The target is an ACT domain-containing protein from Chryseobacterium. The site combines a stretch of β-sheet, an adjoining loop and one face of a helix, and the binder is an antibody Fv. All structures and binding outcomes here are computed, and none comes from measurement.

Target sequence: MKKEHKEYTITAYTEDCLGLISRINAIFSRRRISMVNFNMGPVETENIRKFVITIRETEESVQKITRQMEKQVDILEVHYHRNPYFTAIEHAS

Starting Fv: VH: QVQLQESGPGLVAPSQSLSITCTVSGFSHSLLLINWVRQPPGKGLEWLGMIELSGEPFYNSALKSRLSISKDNSKSQVFLKMNSLHTDDTARYYCARNEHLSMAYWGQGTTVTVSS VL: DIVLTQSPASLSASVGETVTITCRASGNVFDFLAWYQQKQGKSPQLLVYYADKLADGVPSRFSGSGSGTQYSLKINSLQPDDFGSYYCQHLAEPRTFGGGTKLEIK

Predicted structure:
Amino acid sequence: MKKEHKEYTITAYTEDCLGLISRINAIFSRRRISMVNFNMGPVETENIRKFVITIRETEESVQKITRQMEKQVDILEVHYHRNPYFTAIEHAS
Amino acid sequence: QVQLQESGPGLVAPSQSLSITCTVSGFSHSLLLINWVRQPPGKGLEWLGMIELSGEPFYNSALKSRLSISKDNSKSQVFLKMNSLHTDDTARYYCARNEHLSMAYWGQGTTVTVSS
Amino acid sequence: DIVLTQSPASLSASVGETVTITCRASGNVFDFLAWYQQKQGKSPQLLVYYADKLADGVPSRFSGSGSGTQYSLKINSLQPDDFGSYYCQHLAEPRTFGGGTKLEIK
């Protein structure tokens, strides 16, 4: 049975620290999830980084990833939203 | 110590716009993720939208065409604007700050009455 | 869109009783669900996040449970301060509230 895959964007705000990028990336690589997009950049607030990560997965998968990211010591907040314009070709019979 | 305070117009005529300011204090990162919620008299809660630290807003899809959320990080303030008011927009308007995606800290709310 | 249906809409109970309030989602919310308490004339206060995690300062007589489309808030040994309205909320898109449950003193 095929599960419905949609496109989700995960946004995380972190305190800047050594090794954070590698730890975040490992969450996806251990799950064998390819990222559609990975972006990290500064925000107005000093020592804070914004991560924006796009994946194509089930919502259950995205929620598990979001919960796992929140447990990281340096994550201040994480949320996700679905891309409403993505058409899931795998879900066409 | 931790406070969110809404300041709004009180009474507004139909077809006009409302503007409400949320001032946040007592956090080391005051404006991480701020929500707007309203409650019509005697009714339940309705989520209006949120704004994240970078300034990107997200809206209730049913109200999106009439809503604008913005902020000023230097003043620790978030702004709600709603256009084309109807009497059904009469409500108590709250701002709230997230922890764990949930609204852990709420302001006292401000009542906006839309009436001729 | 996800619709949250709370039941019962109102409930009368006595101090010391145990009550359960339910929240049914029209689709799977994957434990992204919160519970709020609102006392008359006051702002809402967070009780539970991620379906079963107690917010800071919330007494252990409150507990959340459930998964998928069915969630519950249980209040053991009701105290006078527990009377008011209770709302569930979806923590992802769409961020909707349930219609509320009013808990009254019998």

Numbering is sequential along each chain and follows no antibody scheme. Binder residues are labelled heavy or light. Each mutant is made from, and compared with, the best design so far, called the reference.

## Mutant 1

Heavy Leu53→Val is predicted to impair binding severely. The CDR-H2 leucine rests against target Tyr13, whereas the mutant cannot be placed reliably. Valine's branching next to the backbone may disturb the loop, but no contacts are available to confirm this.

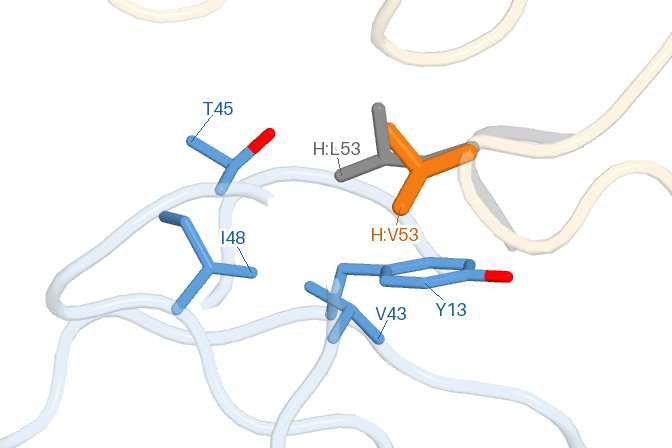
Heavy Leu53→Val near target Tyr13, Val43, Thr45 and Ile48, with the old side chain gray, the new one orange and the target blue. Here and below, any dashes link polar atoms that lie close in one sampled model; the text counts only contacts that most of the models share.

## Mutant 2

Light Phe30→His scores about level with the reference and is not kept. In CDR-L1, histidine still lies against target Glu60 and Gln63 but loses Glu59. A smaller, more polar ring appears adequate on this polar part of the helix.

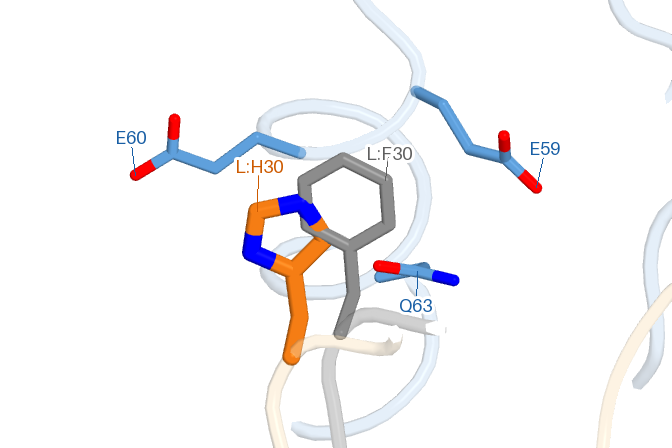
Light Phe30→His beside target Glu59, Glu60 and Gln63.

## Mutant 3

With light Phe32→Glu, predicted affinity is lower. The CDR-L1 ring covers target Gln63, Thr66, Arg67 and Tyr80, while glutamate reaches only Gln63. Target Arg67 gains a backbone hydrogen bond with light Asp31 and is relieved of the nearby positive charge of light Lys53, but this apparently cannot replace the aromatic packing.

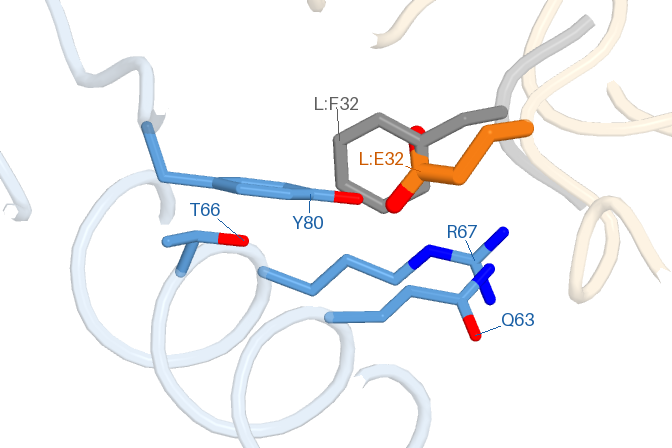
Light Phe32→Glu with target Gln63, Thr66, Arg67 and Tyr80.

## Mutant 4

Heavy Leu101→Asn is predicted to improve binding, and the mutant becomes the reference. This CDR-H3 position exchanges packing against target His79 for a hydrogen bond to the backbone of target Val78. The amide probably satisfies a polar group on the strand, which a leucine side chain cannot do.

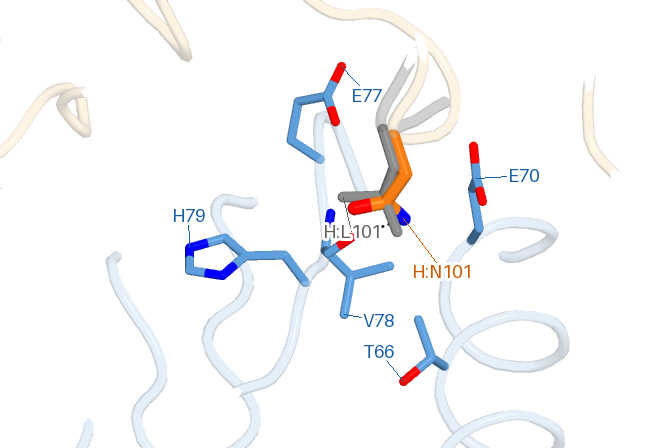
Heavy Leu101→Asn near target Glu77, Val78 and His79.

## Mutant 5

Heavy Glu52→Asp is inferior by the score. The shorter CDR-H2 acid keeps its hydrogen bonds to target Tyr13 and His79, but loses the salt bridge to target Lys50 and the packing against His79. Light Phe32 also leaves target Tyr80. Since the charge is unchanged, reach seems to matter.

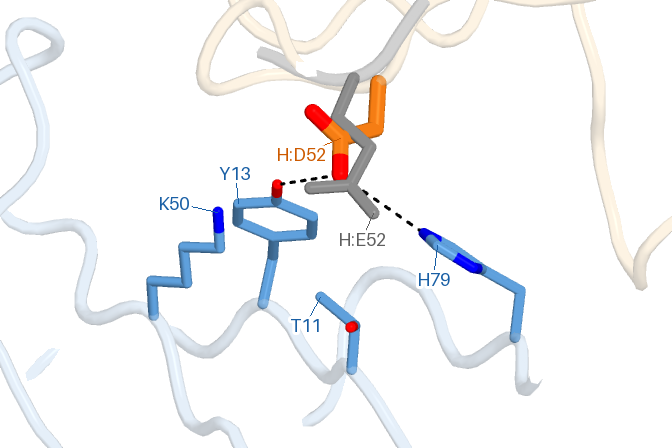
Heavy Glu52→Asp with target Tyr13, Lys50 and His79.

## Mutant 6

Heavy Leu32→Gly + heavy Leu53→Tyr + light Phe32→Tyr scores far below the reference. Glycine gives up the CDR-H1 contact with target Leu76, which heavy Tyr53 now touches along with Tyr13. Light Tyr32 hydrogen-bonds to target Thr66 and the Gln63 backbone but loses Tyr80, and heavy Glu52 stops packing against target His79. Lost packing may outweigh the new bonds, though no single swap can be blamed.

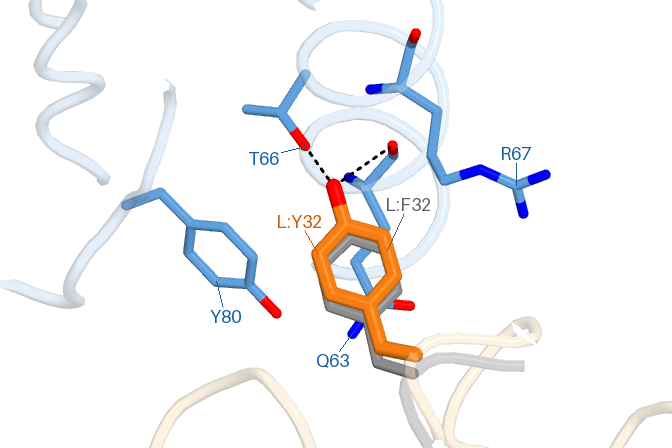
Light Phe32→Tyr among target Gln63, Thr66, Arg67 and Tyr80.

## Mutant 7

Heavy Leu53→Ala leaves predicted affinity about the same, and leucine stays. Alanine still contacts target Tyr13. Because so small a residue suffices, the earlier valine result more likely reflects branched shape than lost bulk.

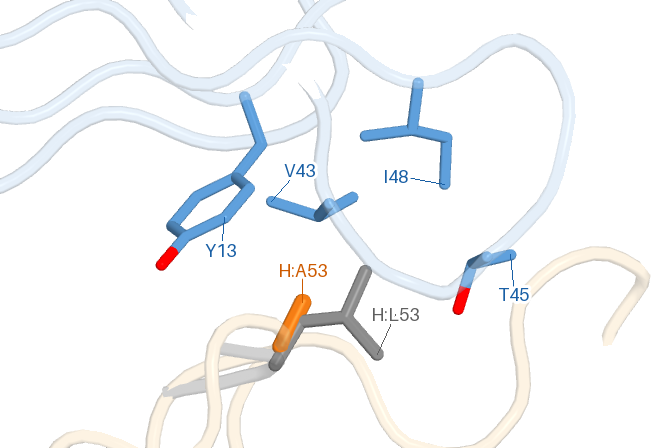
Heavy Leu53→Ala near target Tyr13, Val43, Thr45 and Ile48.

## Mutant 8

Predicted affinity is much lower with light Tyr50→Ser. The CDR-L2 tyrosine lies against target Arg67 and Glu70 and hydrogen-bonds to Glu70, whereas serine offers only a hydrogen bond to Arg67. The heavy chain shifts too: among other changes, its His29, Leu33 and Glu52 lose packing against target Leu76, Glu77 and His79, respectively. The tyrosine may therefore help seat the whole Fv.

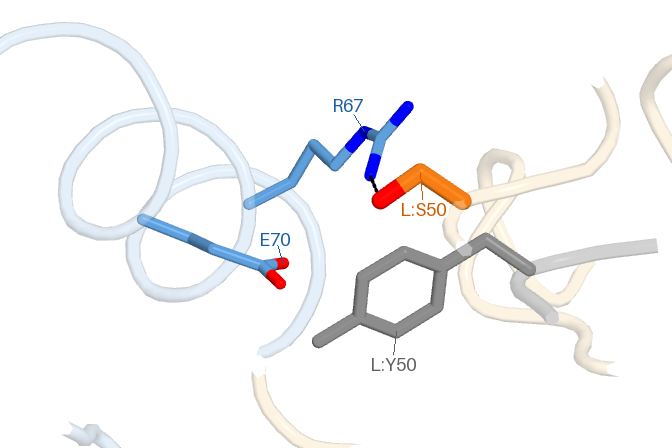
Light Tyr50→Ser beside target Arg67 and Glu70.

## Mutant 9

Heavy Leu32→Arg + heavy Phe58→Asp + light Tyr50→Gly is far inferior by the score, and no dependable complex is modelled. In the reference, these positions cover target Leu76, His79/His81 and Arg67/Glu70, respectively. Replacing nonpolar contacts with charges while deleting a ring plausibly weakens the hold on both sheet and helix.

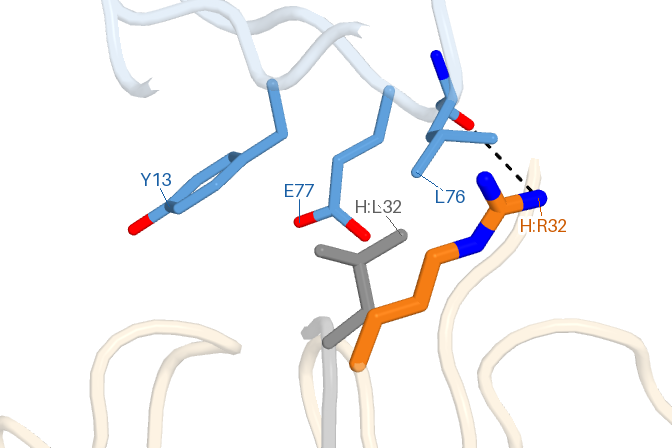
Heavy Leu32→Arg with target Tyr13, Leu76 and Glu77.

## Mutant 10

Heavy Phe58→Thr + light Phe30→Thr + light Tyr50→Met is predicted to impair binding greatly. The swaps remove rings that lie against target His79/His81, Glu60/Gln63 and Arg67/Glu70, respectively. Loss of broad aromatic surfaces is a likely cause, but the mutant's placement is too uncertain to assign new contacts.

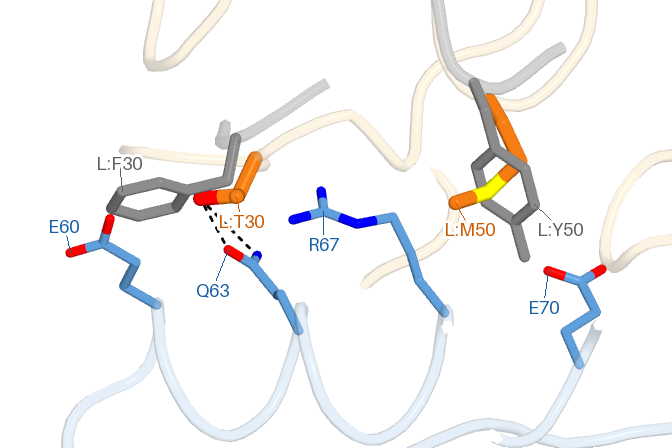
Light Phe30→Thr + light Tyr50→Met near target Glu60, Gln63, Arg67 and Glu70.

## Mutant 11

Heavy His29→Tyr + light Phe32→Trp + light Glu93→Leu scores above the reference and replaces it. Heavy Tyr29 in CDR-H1 keeps target Ile48 and Leu76, adds Thr45 and hydrogen-bonds to Glu15. Light Trp32 covers the same residues as phenylalanine with a larger ring. Light Leu93 in CDR-L3 settles against target His81, which glutamate only grazed. Heavy His100 loses a backbone hydrogen bond to target Glu70. Fuller packing and the new bond may explain the gain, which belongs to the swaps jointly.

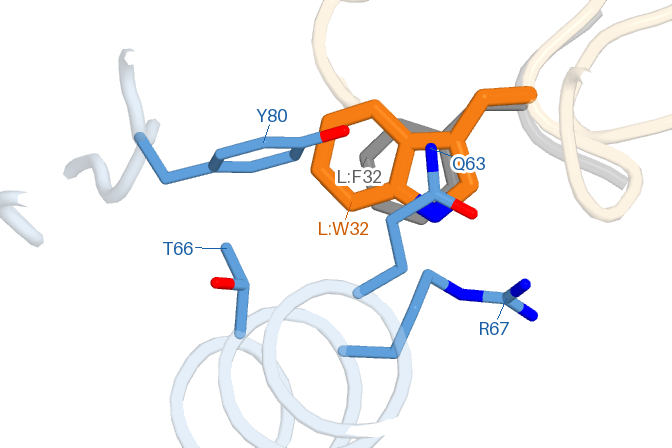
Light Phe32→Trp among target Gln63, Thr66, Arg67 and Tyr80.

## Mutant 12

With heavy Leu33→Ile, predicted affinity is higher, and the swap is carried forward. Both isomers contact target Glu77 from CDR-H1. The differences lie elsewhere: heavy Leu53 reaches target Val43, and light Trp32 hydrogen-bonds to target Gln63. The benefit may thus come from a small adjustment in how the Fv sits.

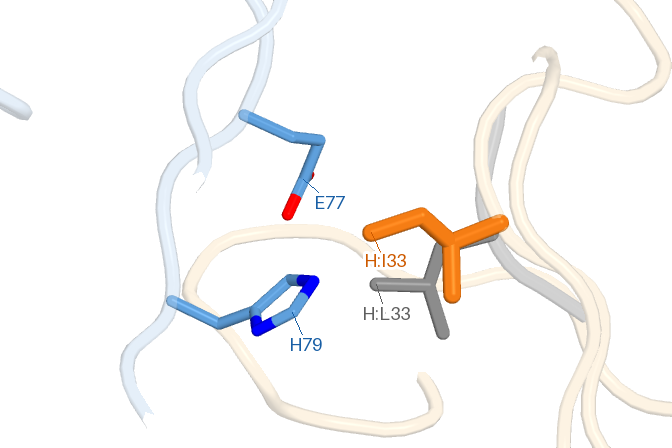
Heavy Leu33→Ile beside target Glu77 and His79.

## Mutant 13

Heavy His100→Ser + light Phe30→Tyr + light Tyr50→Ile scores far below the reference. Target Glu70 loses its hydrogen bonds from both heavy His100 and light Tyr50, although isoleucine still touches it. CDR-H3, including the new serine, bonds to target Glu77 instead. Light Tyr30 hydrogen-bonds to target Glu60 and trades Glu59 for Lys64. Depriving the Glu70 carboxylate of partners may be costly, but the swaps are not separated.

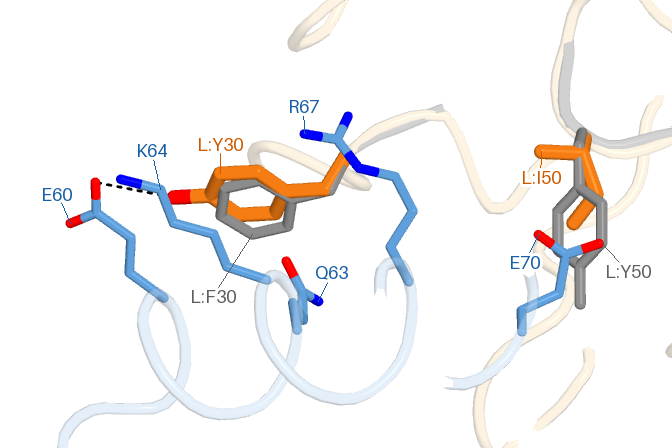
Light Phe30→Tyr + light Tyr50→Ile near target Glu60, Lys64, Arg67 and Glu70, with the old binder laid onto the new pose.

## Mutant 14

Heavy Glu52→Gly is predicted to impair binding. Glutamate's hydrogen bonds to target Tyr13 and His79 and its salt bridge to target Lys50 disappear, leaving marginal contact with Tyr13. New backbone bonds from heavy Leu53 to target Tyr13 and from light Val29 to target Gln63 do not appear to compensate. As with aspartate, the result points to a need for a long acid.

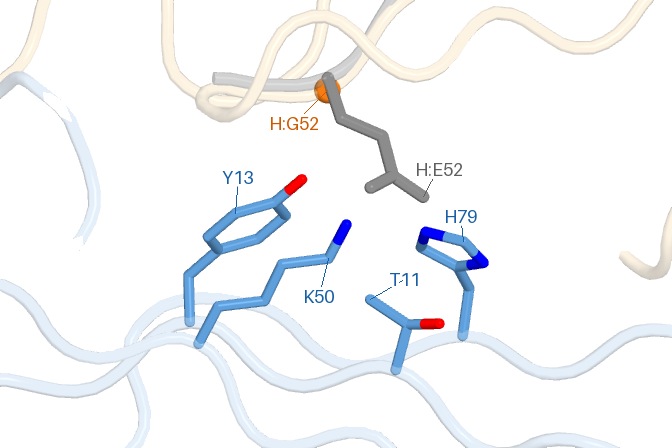
Heavy Glu52→Gly with target Tyr13, Lys50 and His79.

## Mutant 15

Heavy Ser54→Asn + heavy Glu99→Arg + light Phe30→Arg is inferior by the score. In CDR-H2, asparagine keeps the backbone bond to target Tyr13 but loses serine's side-chain bonds to Tyr13 and Lys50. Heavy position 99 only brushes target Glu77 with either residue. Light Arg30 forms a salt bridge with target Glu60 but approaches the like-charged Lys64. The lost bonds and this repulsion may together outweigh the salt bridges gained here and elsewhere.

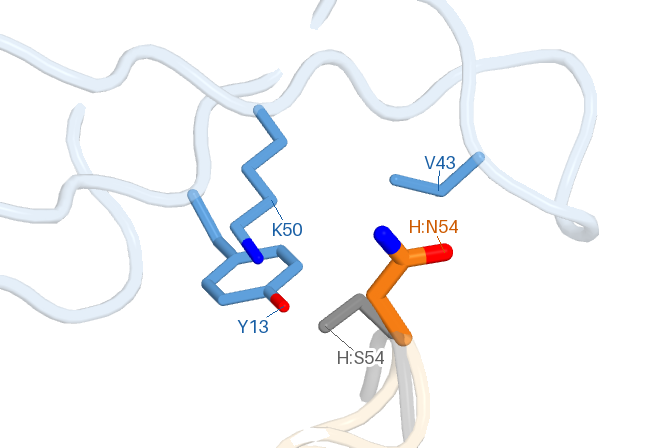
Heavy Ser54→Asn near target Tyr13, Val43 and Lys50.

## Mutant 16

Predicted affinity is lower for light Tyr50→Phe. The ring stays against target Arg67 but neither touches nor hydrogen-bonds to Glu70. Light Trp32 also loses its bond to target Gln63, while heavy Asn101 gains a backbone bond to target Glu77. Taken with the larger drop for serine, this suggests that both ring and hydroxyl contribute.

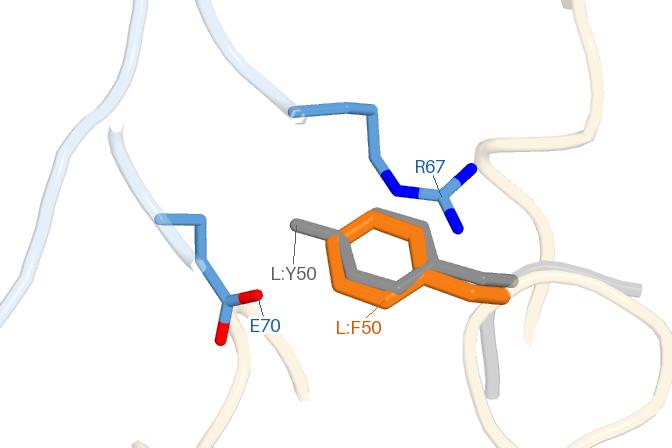
Light Tyr50→Phe beside target Arg67 and Glu70.

## Mutant 17

Heavy Leu32→Trp + heavy Asn101→Leu + light Leu93→Lys scores far below the reference and yields no trustworthy pose. Tryptophan may crowd target Tyr13, Leu76 and Glu77, where leucine fits. Heavy Leu101 cannot make asparagine's bond to the target Val78 backbone, and lysine puts a charge where leucine meets target His79 and His81. Their separate shares are unknown.

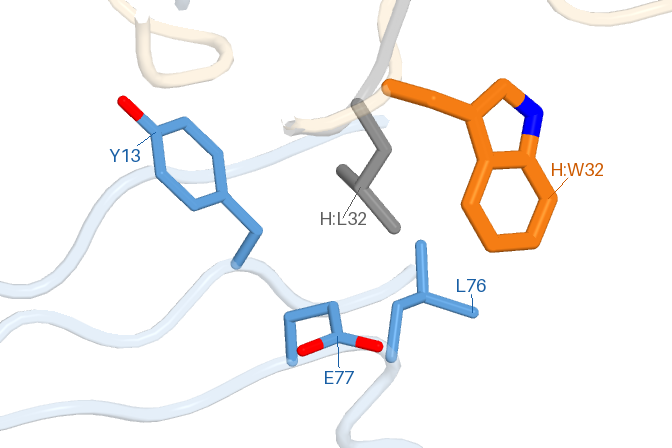
Heavy Leu32→Trp near target Tyr13, Leu76 and Glu77, with the mutant laid onto the earlier design's pose.

## Mutant 18

Heavy Tyr29→Phe is predicted to impair binding sharply. Tyrosine hydrogen-bonds to target Glu15 and lies against Thr45, Ile48 and Leu76, whereas phenylalanine holds no consistent contact. Heavy Ser30 and Leu31 take over target Thr45 and Ile48, and heavy Leu32 loses target Tyr13, Leu76 and Glu77. The hydroxyl probably anchors the ring and so keeps CDR-H1 in register.

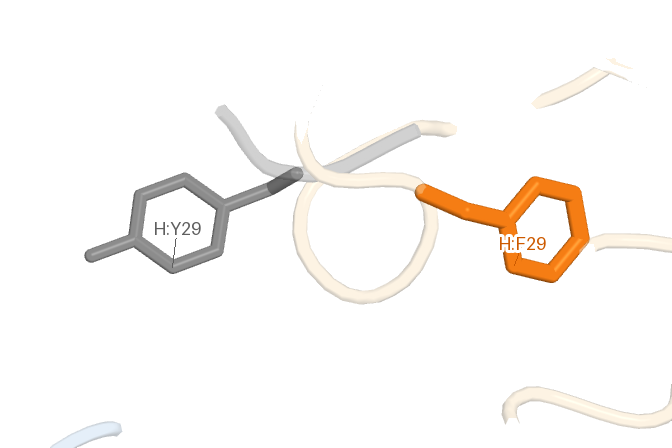
Heavy Tyr29→Phe, with the old binder laid onto the new pose and no target residue near enough to draw.

## Final design

The best design is mutant 12, which scores far above the starting Fv and has a confidently predicted interface. It carries heavy His29→Tyr + heavy Leu33→Ile + heavy Leu101→Asn + light Phe32→Trp + light Glu93→Leu.

Final Fv: VH: QVQLQESGPGLVAPSQSLSITCTVSGFSYSLLIINWVRQPPGKGLEWLGMIELSGEPFYNSALKSRLSISKDNSKSQVFLKMNSLHTDDTARYYCARNEHNSMAYWGQGTTVTVSS VL: DIVLTQSPASLSASVGETVTITCRASGNVFDWLAWYQQKQGKSPQLLVYYADKLADGVPSRFSGSGSGTQYSLKINSLQPDDFGSYYCQHLALPRTFGGGTKLEIK

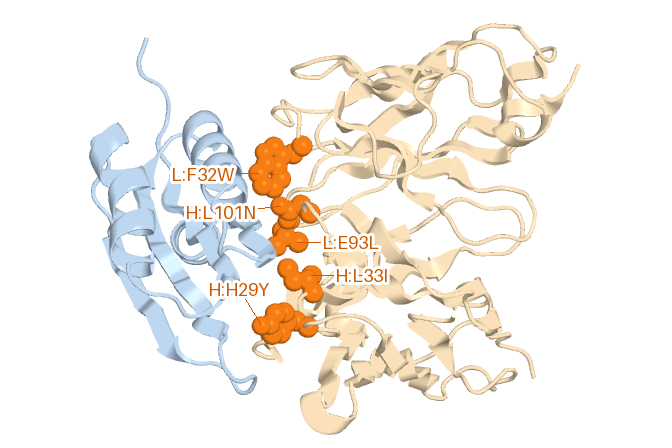
The final complex, with the target pale blue, the binder pale orange and side chains that differ from the start as orange spheres.

## What the predictions favor

On the sheet, the predictions favor polar groups with the right reach: heavy Tyr29 for target Glu15, heavy Glu52 for target Tyr13, Lys50 and His79, and heavy Asn101 for the target Val78 backbone. Isoleucine is preferred to leucine at heavy position 33. Heavy Ser54 adds hydrogen bonds, and heavy Leu32, heavy Phe58 and light Leu93 supply nonpolar packing, though these positions are varied only in combinations.

On the helix, the predictions favor aromatics: a large ring at light position 32, spanning target Gln63, Thr66, Arg67 and the neighboring strand's Tyr80, and light Tyr50 to cover target Arg67 and bond to Glu70. Histidine is tolerated at light position 30, as is alanine at heavy position 53 over the sheet.

The changes to avoid are removing the hydroxyl of heavy Tyr29 or light Tyr50, shortening heavy Glu52, placing valine at heavy position 53, and replacing the rings at light positions 32 and 50 with acidic or small polar side chains, respectively.